# Nanobody designs against an anti-sigma factor antagonist from Bacteroidota

Target sequence: MGFSVKKEIFEKYTALTIGGSLDSSTAPQFGEEVKQVVTQNPQALVLYVEELSFMSSAGLRMLIFAKQKLGTTASLILVRPQEQLLETLRMTGLIFSVNIVDQYPE

Starting nanobody, numbered sequentially along its chain: QVQLVESGGGLAKPGGSLRLSCVATGTLFNIFAIGWYRQAPGKDRELVAEIFIPRALDYADSVKGRFTISRDDAKNAVYLQMSDLKSEDTAVYYCNIIKIRFVGGFFLEYDYWGQGTRVTVSS

Computed backbone of the complex, before any changes:
């Protein structure tokens, strides 16, 4: 269906639940959410991406931005990414900088 | 170093077709995305269509169903087949390559742009 992003702030992490298609027309909305989260210096940024069927180049560049802003002291966690996103993470090398899990927390 | 040369622009009537070509030369490793942007007079440059890794396609809503992007890796070329042209498609069209490298824990991003090819759609 259409693009969605929902932000939830928890004591030890901030979560973004992302669904639909993150294309060139919706990437700015995603980018603004990411910028807000990283300026708050969370211990972790958790992305629930099971319902995310497509991520554009702009969206993926925002993930790279987020990881660089979080640095080595905070985690970027992706929950249940679909195969297209996984392949892109492998090809860019970003897969070595993020944590991919089947569920979070736990 | 990457150099991009566009061709195929020109004058078209509404409902007409044009095919834009972009040929890339230079070091073409680590290509993250390759595609087309456009800039109309008085407007910001906007994405038209792109191919990014591994084989994903992204089109601006305004061109979906009318434009088709394709790639010829043997010729290091990308094409934009434009059909059912409208006056609002009038713009300078730019070829773009984005390269991303992961080095020493950092991502290095490089944007390469052609000089553009003009498309004019008018009666």
């Amino acid at each position: 269906m259409g693009f969605s992003v929902k932000k939830e702030i928890f004591e030890k992490y901030t979560a973004l639940t992302i669904g639909g298609s993150l294309d060139s027309s919706t990437a700015p909305q995603f980018g603004e959410e990411v910028k807000q989260v990283v300026t708050q210096n969370p211990q972790a940024l958790v992305l629930y991406v099971e319902e995310l069927s497509f991520m554009s180049s702009a969206g993926l560049r925002m993930l790279i931005f987020a990881k660089q802003k979080l640095g080595t002291t905070a985690s970027l966690i992706l929950v249940r990414p679909q195969e297209q996103l996984l392949e892109t993470l492998r090809m860019t090398g970003l897969i070595f900088s993020v944590n991919i899990v089947d569920q979070y927390p736990e | 170093q990457v150099q991009l040369v566009e061709s195929g622009g020109g004058l078209a009537k509404p409902g007409g077709s044009l095919r834009l070509s972009c040929v890339a030369t230079g070091t073409l490793f680590n290509i993250f995305a390759i595609g087309w942007y456009r800039q109309a007079p008085g407007k910001d440059r906007e994405l038209v269509a792109e191919i990014f890794i591994p084989r994903a396609l992204d089109y601006a809503d305004s061109v979906k169903g009318r434009f088709t992007i394709s790639r010829d890796d043997a010729k290091n070329a990308v094409y934009l087949q434009m059909s059912d042209l409208k006056s609002e498609d009038t713009a300078v069209y730019y070829c773009n390559i984005i390269k991303i490298r992961f080095v020493g824990g950092f991502f290095l991003e490089y944007d390469y742009w052609g000089q553009g090819t003009r498309v004019t759609v008018s009666s």

Every structure and binding outcome here came from computed predictions of the interface, and none was measured.

## 1. F52L+A56G

The binder carrying F52L+A56G was predicted to outperform the starting nanobody and became the working design. In CDR2, L52 kept the phenylalanine's contacts with target F54, S56 and S57 but not M55, while G56 only grazed F54. Binder E50 and D58 gained hydrogen bonds to target S57 and S24, though binder I53 lost its hold on T88. Smaller side chains may have let the loop settle more comfortably.

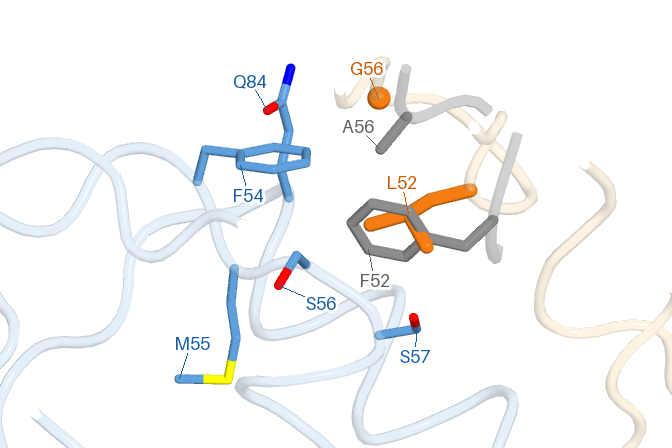
F52L+A56G beside target F54, M55, S56, S57 and Q84, with old side chains gray, new ones orange and target residues blue. Each close-up shows one of several predicted models, with close polar atoms joined by dashes; the discussion ignores those that don't recur across predictions.

## 2. R55A+F107Y

The predicted interaction suffered with R55A+F107Y, and the pair was dropped. In CDR2, alanine gave up the arginine's contact with target Q84. In CDR3, Y107 kept target I64 and L94 and reached Q68, but lost G93 and S97. A hydroxyl may have suited this largely nonpolar patch poorly, although either mutation could have been responsible.

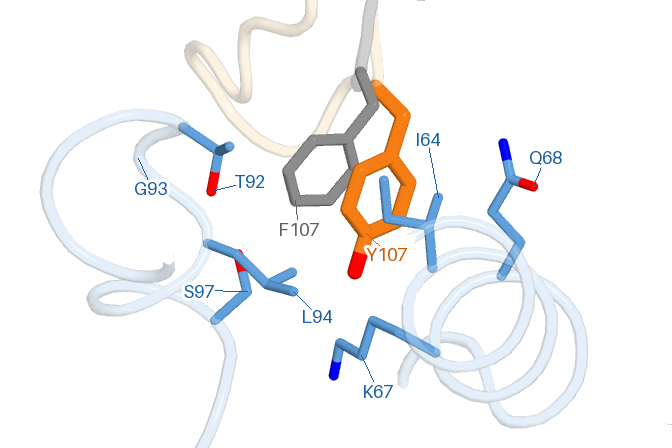
F107Y with target I64, K67, Q68, T92, G93, L94 and S97.

## 3. R55L+F102S

Versus the working design, R55L+F102S was predicted to bind far worse and was discarded. Binder R55 had rested against target Q84, and F102 in CDR3 had only brushed T92, G93 and S97. The variant could not be placed reliably on the target, so there were no new contacts to explain the drop.

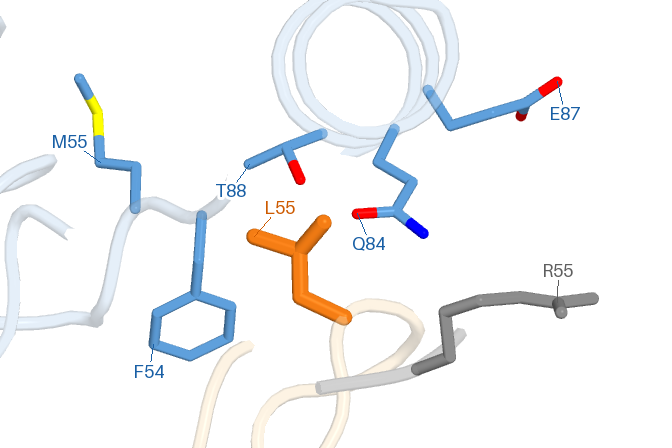
R55L with target F54, M55, Q84, E87 and T88.

## 4. I98L+F102A

For I98L+F102A, the predicted affinity improved, and both CDR3 mutations entered the working design. L98 lay against target R61 as isoleucine had, and binder E109 gained close contact with the same arginine. A102 kept only a faint touch on target T92, suggesting that the ring had been dispensable. Leucine's different branching may have fitted better along the arginine's aliphatic stem, but its effect was not isolated.

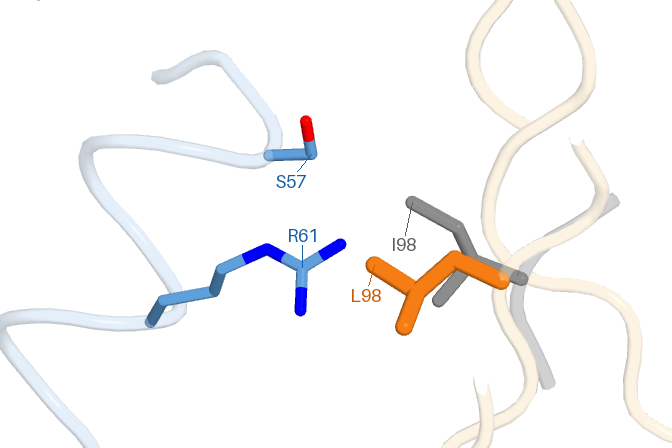
I98L with target S57 and R61.

## 5. I53P+L57K

The binder carrying I53P+L57K underperformed the working design in the prediction and was set aside. In CDR2, proline reduced the isoleucine's hydrophobic contact with target M91 to a graze, while K57 remained as marginal to target F54 as leucine had been. Binder L52 also lost F54, and D58 lost its packing against S56. A looser fit along the loop plausibly accounted for the decline.

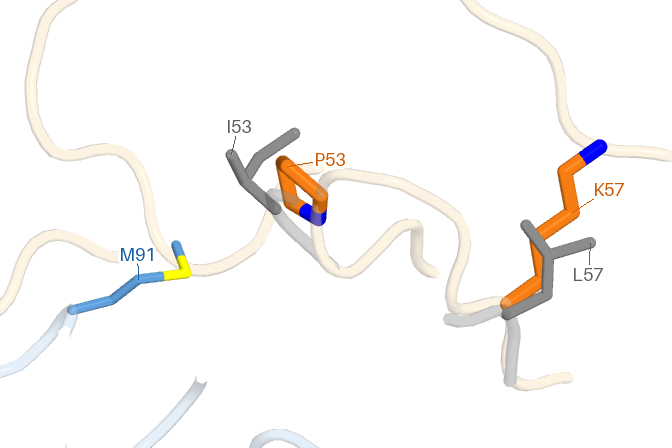
I53P+L57K with target M91.

## 6. A33I+I53P

The modelled interaction was essentially unaffected by A33I+I53P, so the working design stayed. In CDR1, I33 reached target S57 and T92, where alanine had only skimmed S57. This time P53 sat against target M91 and T92 and made a backbone hydrogen bond to T88. However, binder F32 lost S57, L60 and T88, so the new contacts seemed to replace old ones without adding strength.

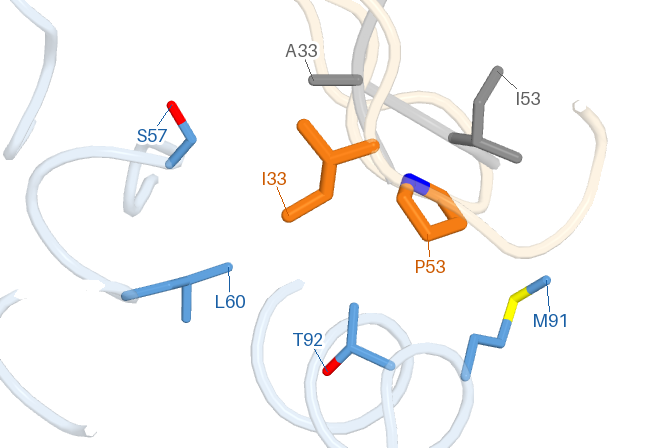
A33I+I53P with target S57, L60, M91 and T92.

## 7. Y59F+F106Y

Versus the working design, Y59F+F106Y was expected to bind about equally well and was not adopted. Position 59 in CDR2 only brushed target S24 with either ring, as did position 106 in CDR3 with target Q68. Removing one hydroxyl and adding another at these fringe positions apparently mattered little.

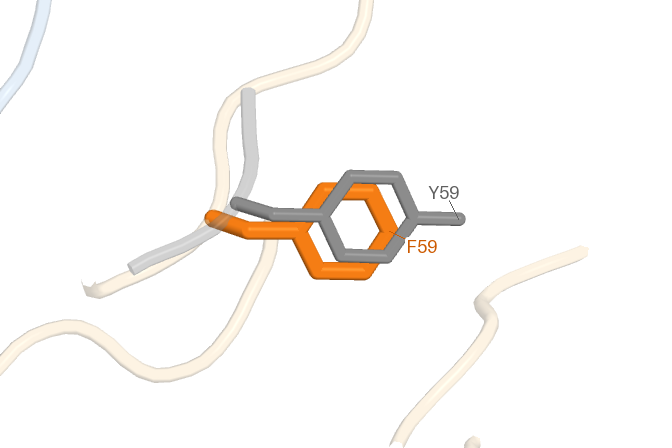
Y59F, with no target residue close enough to draw.

## 8. A33K+R55T

For A33K+R55T, the predicted affinity declined steeply, and neither mutation was kept. In the current working design, binder R55 formed a salt bridge with target E87, which threonine could not supply. Lysine put a long, charged side chain where binder A33 had just touched target S57, possibly uncomfortably near target R61. No dependable bound arrangement emerged, leaving both explanations tentative.

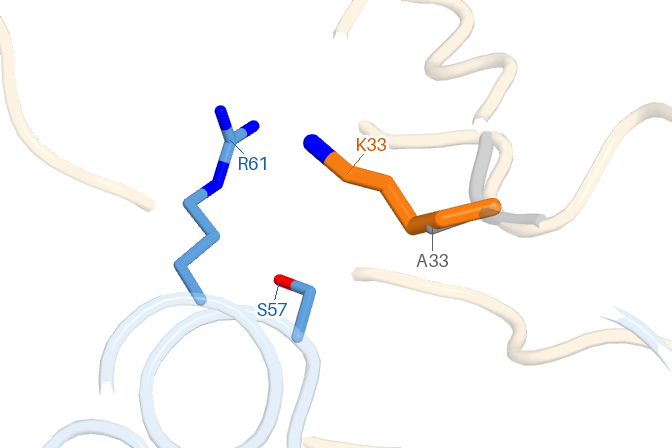
A33K with target S57 and R61.

## 9. L52S+L57K

The binder carrying L52S+L57K was predicted to fall short of the working design and was dropped. Binder L52 had nestled against target F54 and S56, whereas serine made only glancing contact with them and M55. K57 again stayed peripheral, and binder D58 lost F54. Position 52 probably needed some hydrophobic bulk, although L57K had now appeared in two weaker designs and may have contributed.

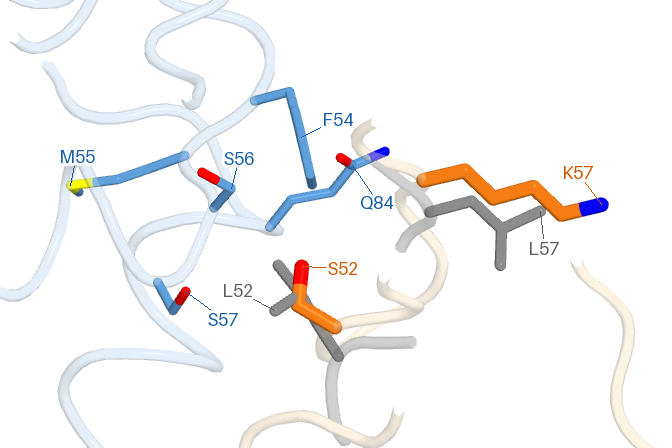
L52S+L57K with target F54, M55, S56, S57 and Q84.

## 10. D58Y+D111E

The computed interaction suffered badly with D58Y+D111E, which was rejected. In CDR2, tyrosine replaced a like-charge pairing with target D23 by a hydrogen bond. However, it lost the aspartate's hydrogen bonds to the side chain and backbone of target S24, along with contact with S56. In CDR3, E111 preserved the salt bridge to target R61. The S24 bonds were therefore the likelier loss, though the extra length of glutamate could also have hurt.

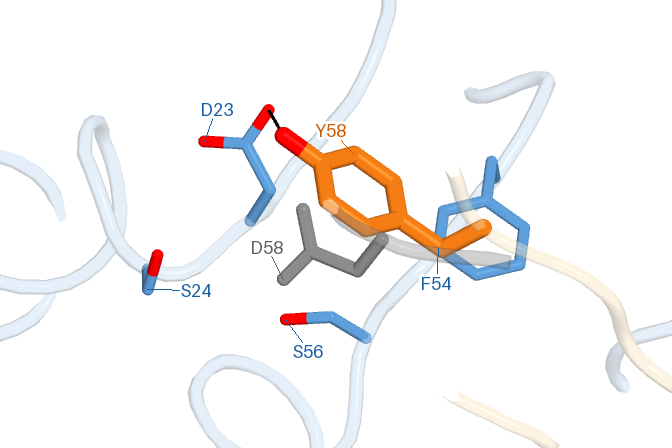
D58Y with target D23, S24, F54 and S56.

## 11. Y59V+D111W

Versus the working design, Y59V+D111W was predicted to bind worse and was not retained. Binder V59 lost only a faint contact with target S24. W111 lay against target R61 but could not form the aspartate's salt bridge, and binder L98 lost its own contact with that arginine. An aromatic ring appeared to be a poor substitute for a complementary charge here.

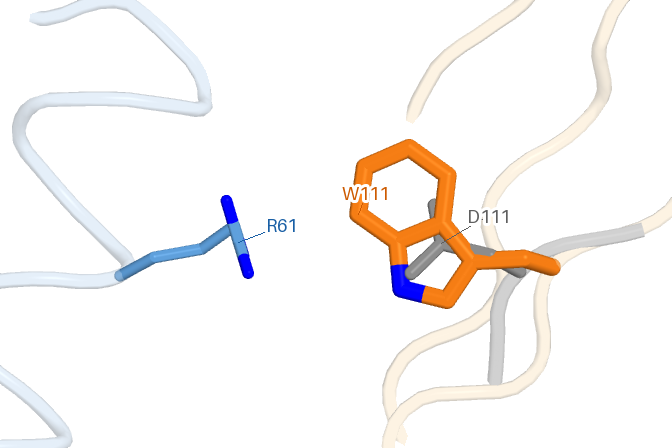
D111W with target R61.

## 12. R55N+I100K

For R55N+I100K, the predicted affinity fell sharply, and the working design stood. The binder shifted on the target, and N55 had no lasting contact in place of the salt bridge to target E87. In CDR3, I100 had been seated among target L60, I64 and T92, but lysine left that patch for M91, which binder I53 lost. The cost of burying a charge on a mostly hydrophobic surface may have driven the shift.

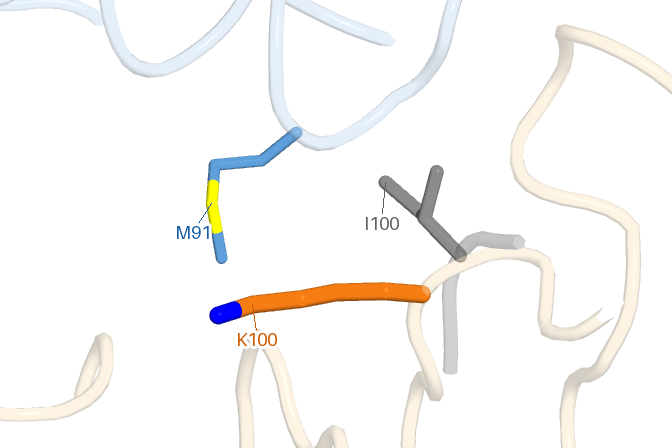
I100K with target M91, the old binder overlaid on the new pose.

## 13. E50T+L98E

The binder carrying E50T+L98E was predicted to do far worse than the working design and was discarded. E50 in CDR2 had hydrogen-bonded to both the side chain and backbone of target S57, and threonine was probably too short to do so. E98 put a third acid alongside binder E109 and D111, where leucine had offered target R61 a nonpolar surface. The complex could not be modelled with confidence, so neither cause was established.

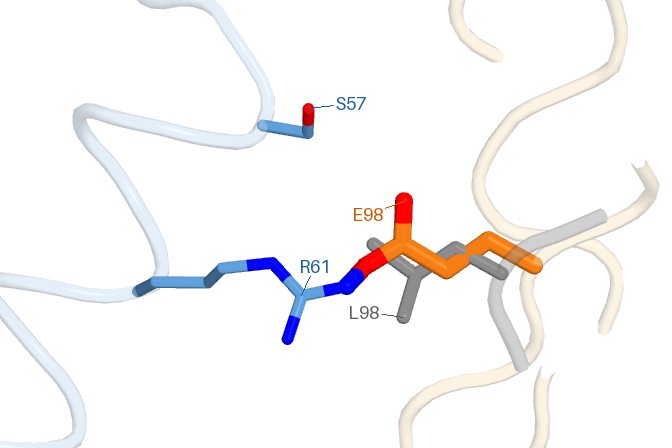
L98E with target S57 and R61.

## 14. N30S+R55G

The predicted interaction benefited from N30S+R55G, and both mutations joined the working design. Position 30 in CDR1 made no stable target contact before or after. G55 gave up the salt bridge to target E87 but formed a backbone hydrogen bond to Q84, and neighboring binder P54 gained T88 and M91. Alanine, leucine, threonine and asparagine at 55 had all appeared in weaker designs, so glycine's backbone freedom may have been what let the loop lie closer. Each had come with a second mutation, however, and N30S could have helped indirectly.

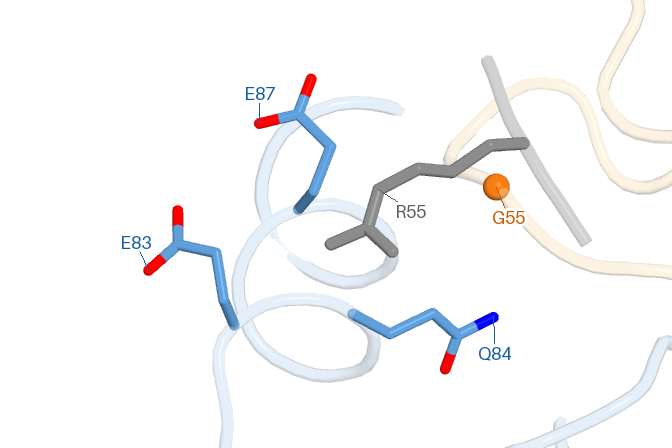
R55G with target E83, Q84 and E87.

## 15. I53P+I100L

Versus the working design, I53P+I100L was expected to bind far worse and was dropped. Binder P53 kept target M91 and added a backbone hydrogen bond to T88, but G55 lost its bond to Q84 and L52 lost F54. Binder L100 kept target I64 and T92 while trading L60 for L94. Proline may have constrained CDR2 unfavorably, and leucine may have fitted the patch less well than isoleucine.

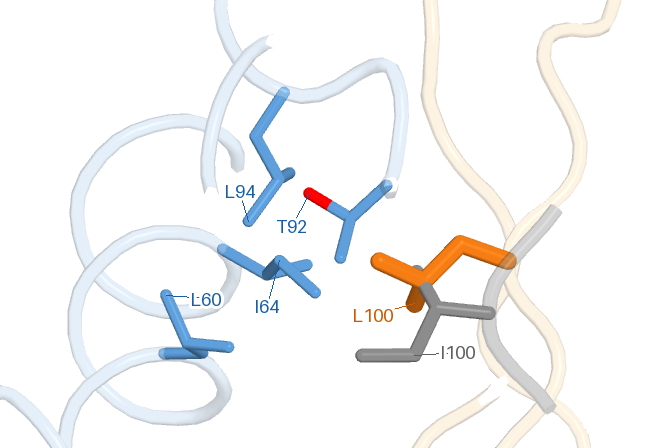
I100L with target L60, I64, T92 and L94.

## 16. I53P+D111Y

For I53P+D111Y, the computed affinity dropped steeply, and the pair was not kept. Binder P53 again retained target M91 and bonded to T88, while the bond from G55 to Q84 again disappeared, suggesting that proline disturbed this stretch. Binder Y111 offered target R61 a hydrogen bond in place of a salt bridge. As with tryptophan at 111, binder L98 lost contact with R61, so both regions probably contributed.

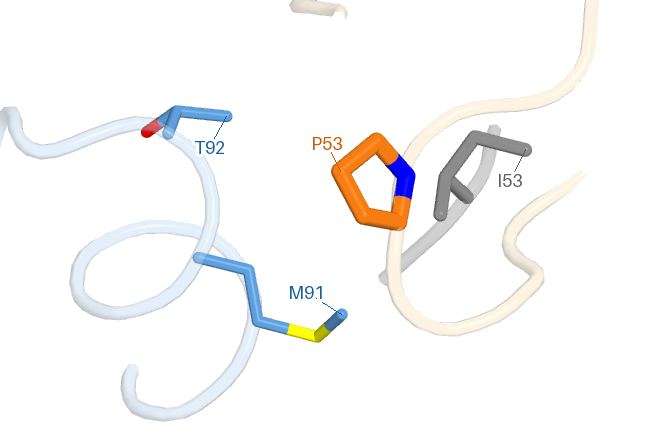
I53P with target M91 and T92.

## 17. R101P+V103G

The binder carrying R101P+V103G was predicted to underperform the working design and was set aside. Neither CDR3 position had held a consistent target contact; afterwards P101 grazed target T92, and G103 grazed T92 and G93. Binder F107 gained a backbone hydrogen bond to Q68 but lost G93, and P54 lost E87 and T88. Altered CDR3 geometry may have unsettled the wider interface, though the local contacts explained little.

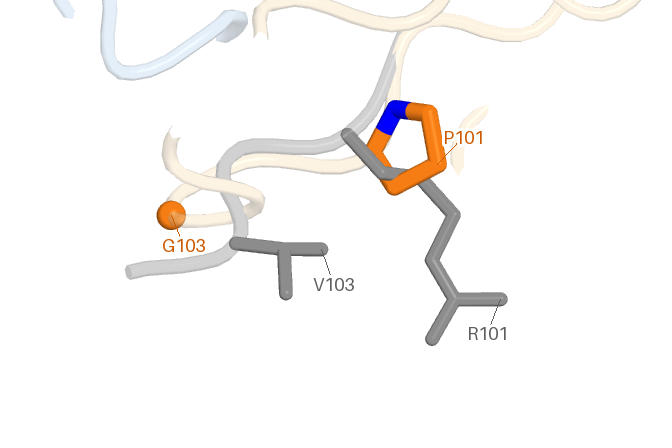
R101P+V103G, the old binder overlaid on the new pose, with no target residue close enough to draw.

## What the predictions favored

The best design overall came from design 14 and carried N30S+F52L+R55G+A56G+I98L+F102A. It was predicted to bind far better than the starting nanobody, with a confidently modelled interface.

Final sequence: QVQLVESGGGLAKPGGSLRLSCVATGTLFSIFAIGWYRQAPGKDRELVAEILIPGGLDYADSVKGRFTISRDDAKNAVYLQMSDLKSEDTAVYYCNILKIRAVGGFFLEYDYWGQGTRVTVSS

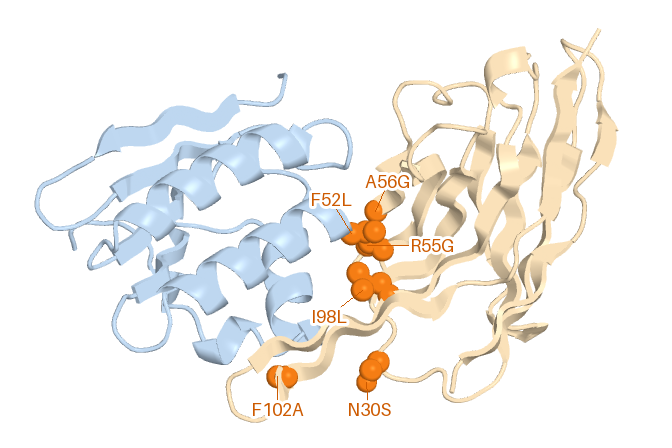
The whole final complex, with the target pale blue, the binder pale orange and side chains that differ from the start as orange spheres.

The predictions favored hydrophobic side chains over the target's helical surface. Binder F32 covered target S57, L60, T88 and T92, I100 covered L60, I64 and T92, and F107 covered I64, G93, L94 and S97. In CDR2, they favored leucine at 52 against target F54 and S56, isoleucine at 53 against M91, and proline at 54 against E87, T88 and M91. Glycines at 55 and 56 accompanied gains, with the backbone of G55 bonding to target Q84.

Acids supplied the polar anchors. Binder E50 hydrogen-bonded to target S57, and D58 to S24 despite the nearby like charge of D23. Binder E109 and D111 formed salt bridges with target R61, with nonpolar L98 alongside.

Because mutations came in pairs, the cautions were inferences. The predictions argued against replacing binder E50 or D58, shrinking L52 to serine, putting an aromatic ring at 111, or placing lysine at 33, 57 or 100 or an acid at 98. No design with proline at 53 came out ahead, and even leucine at 100 appeared only in a much weaker design.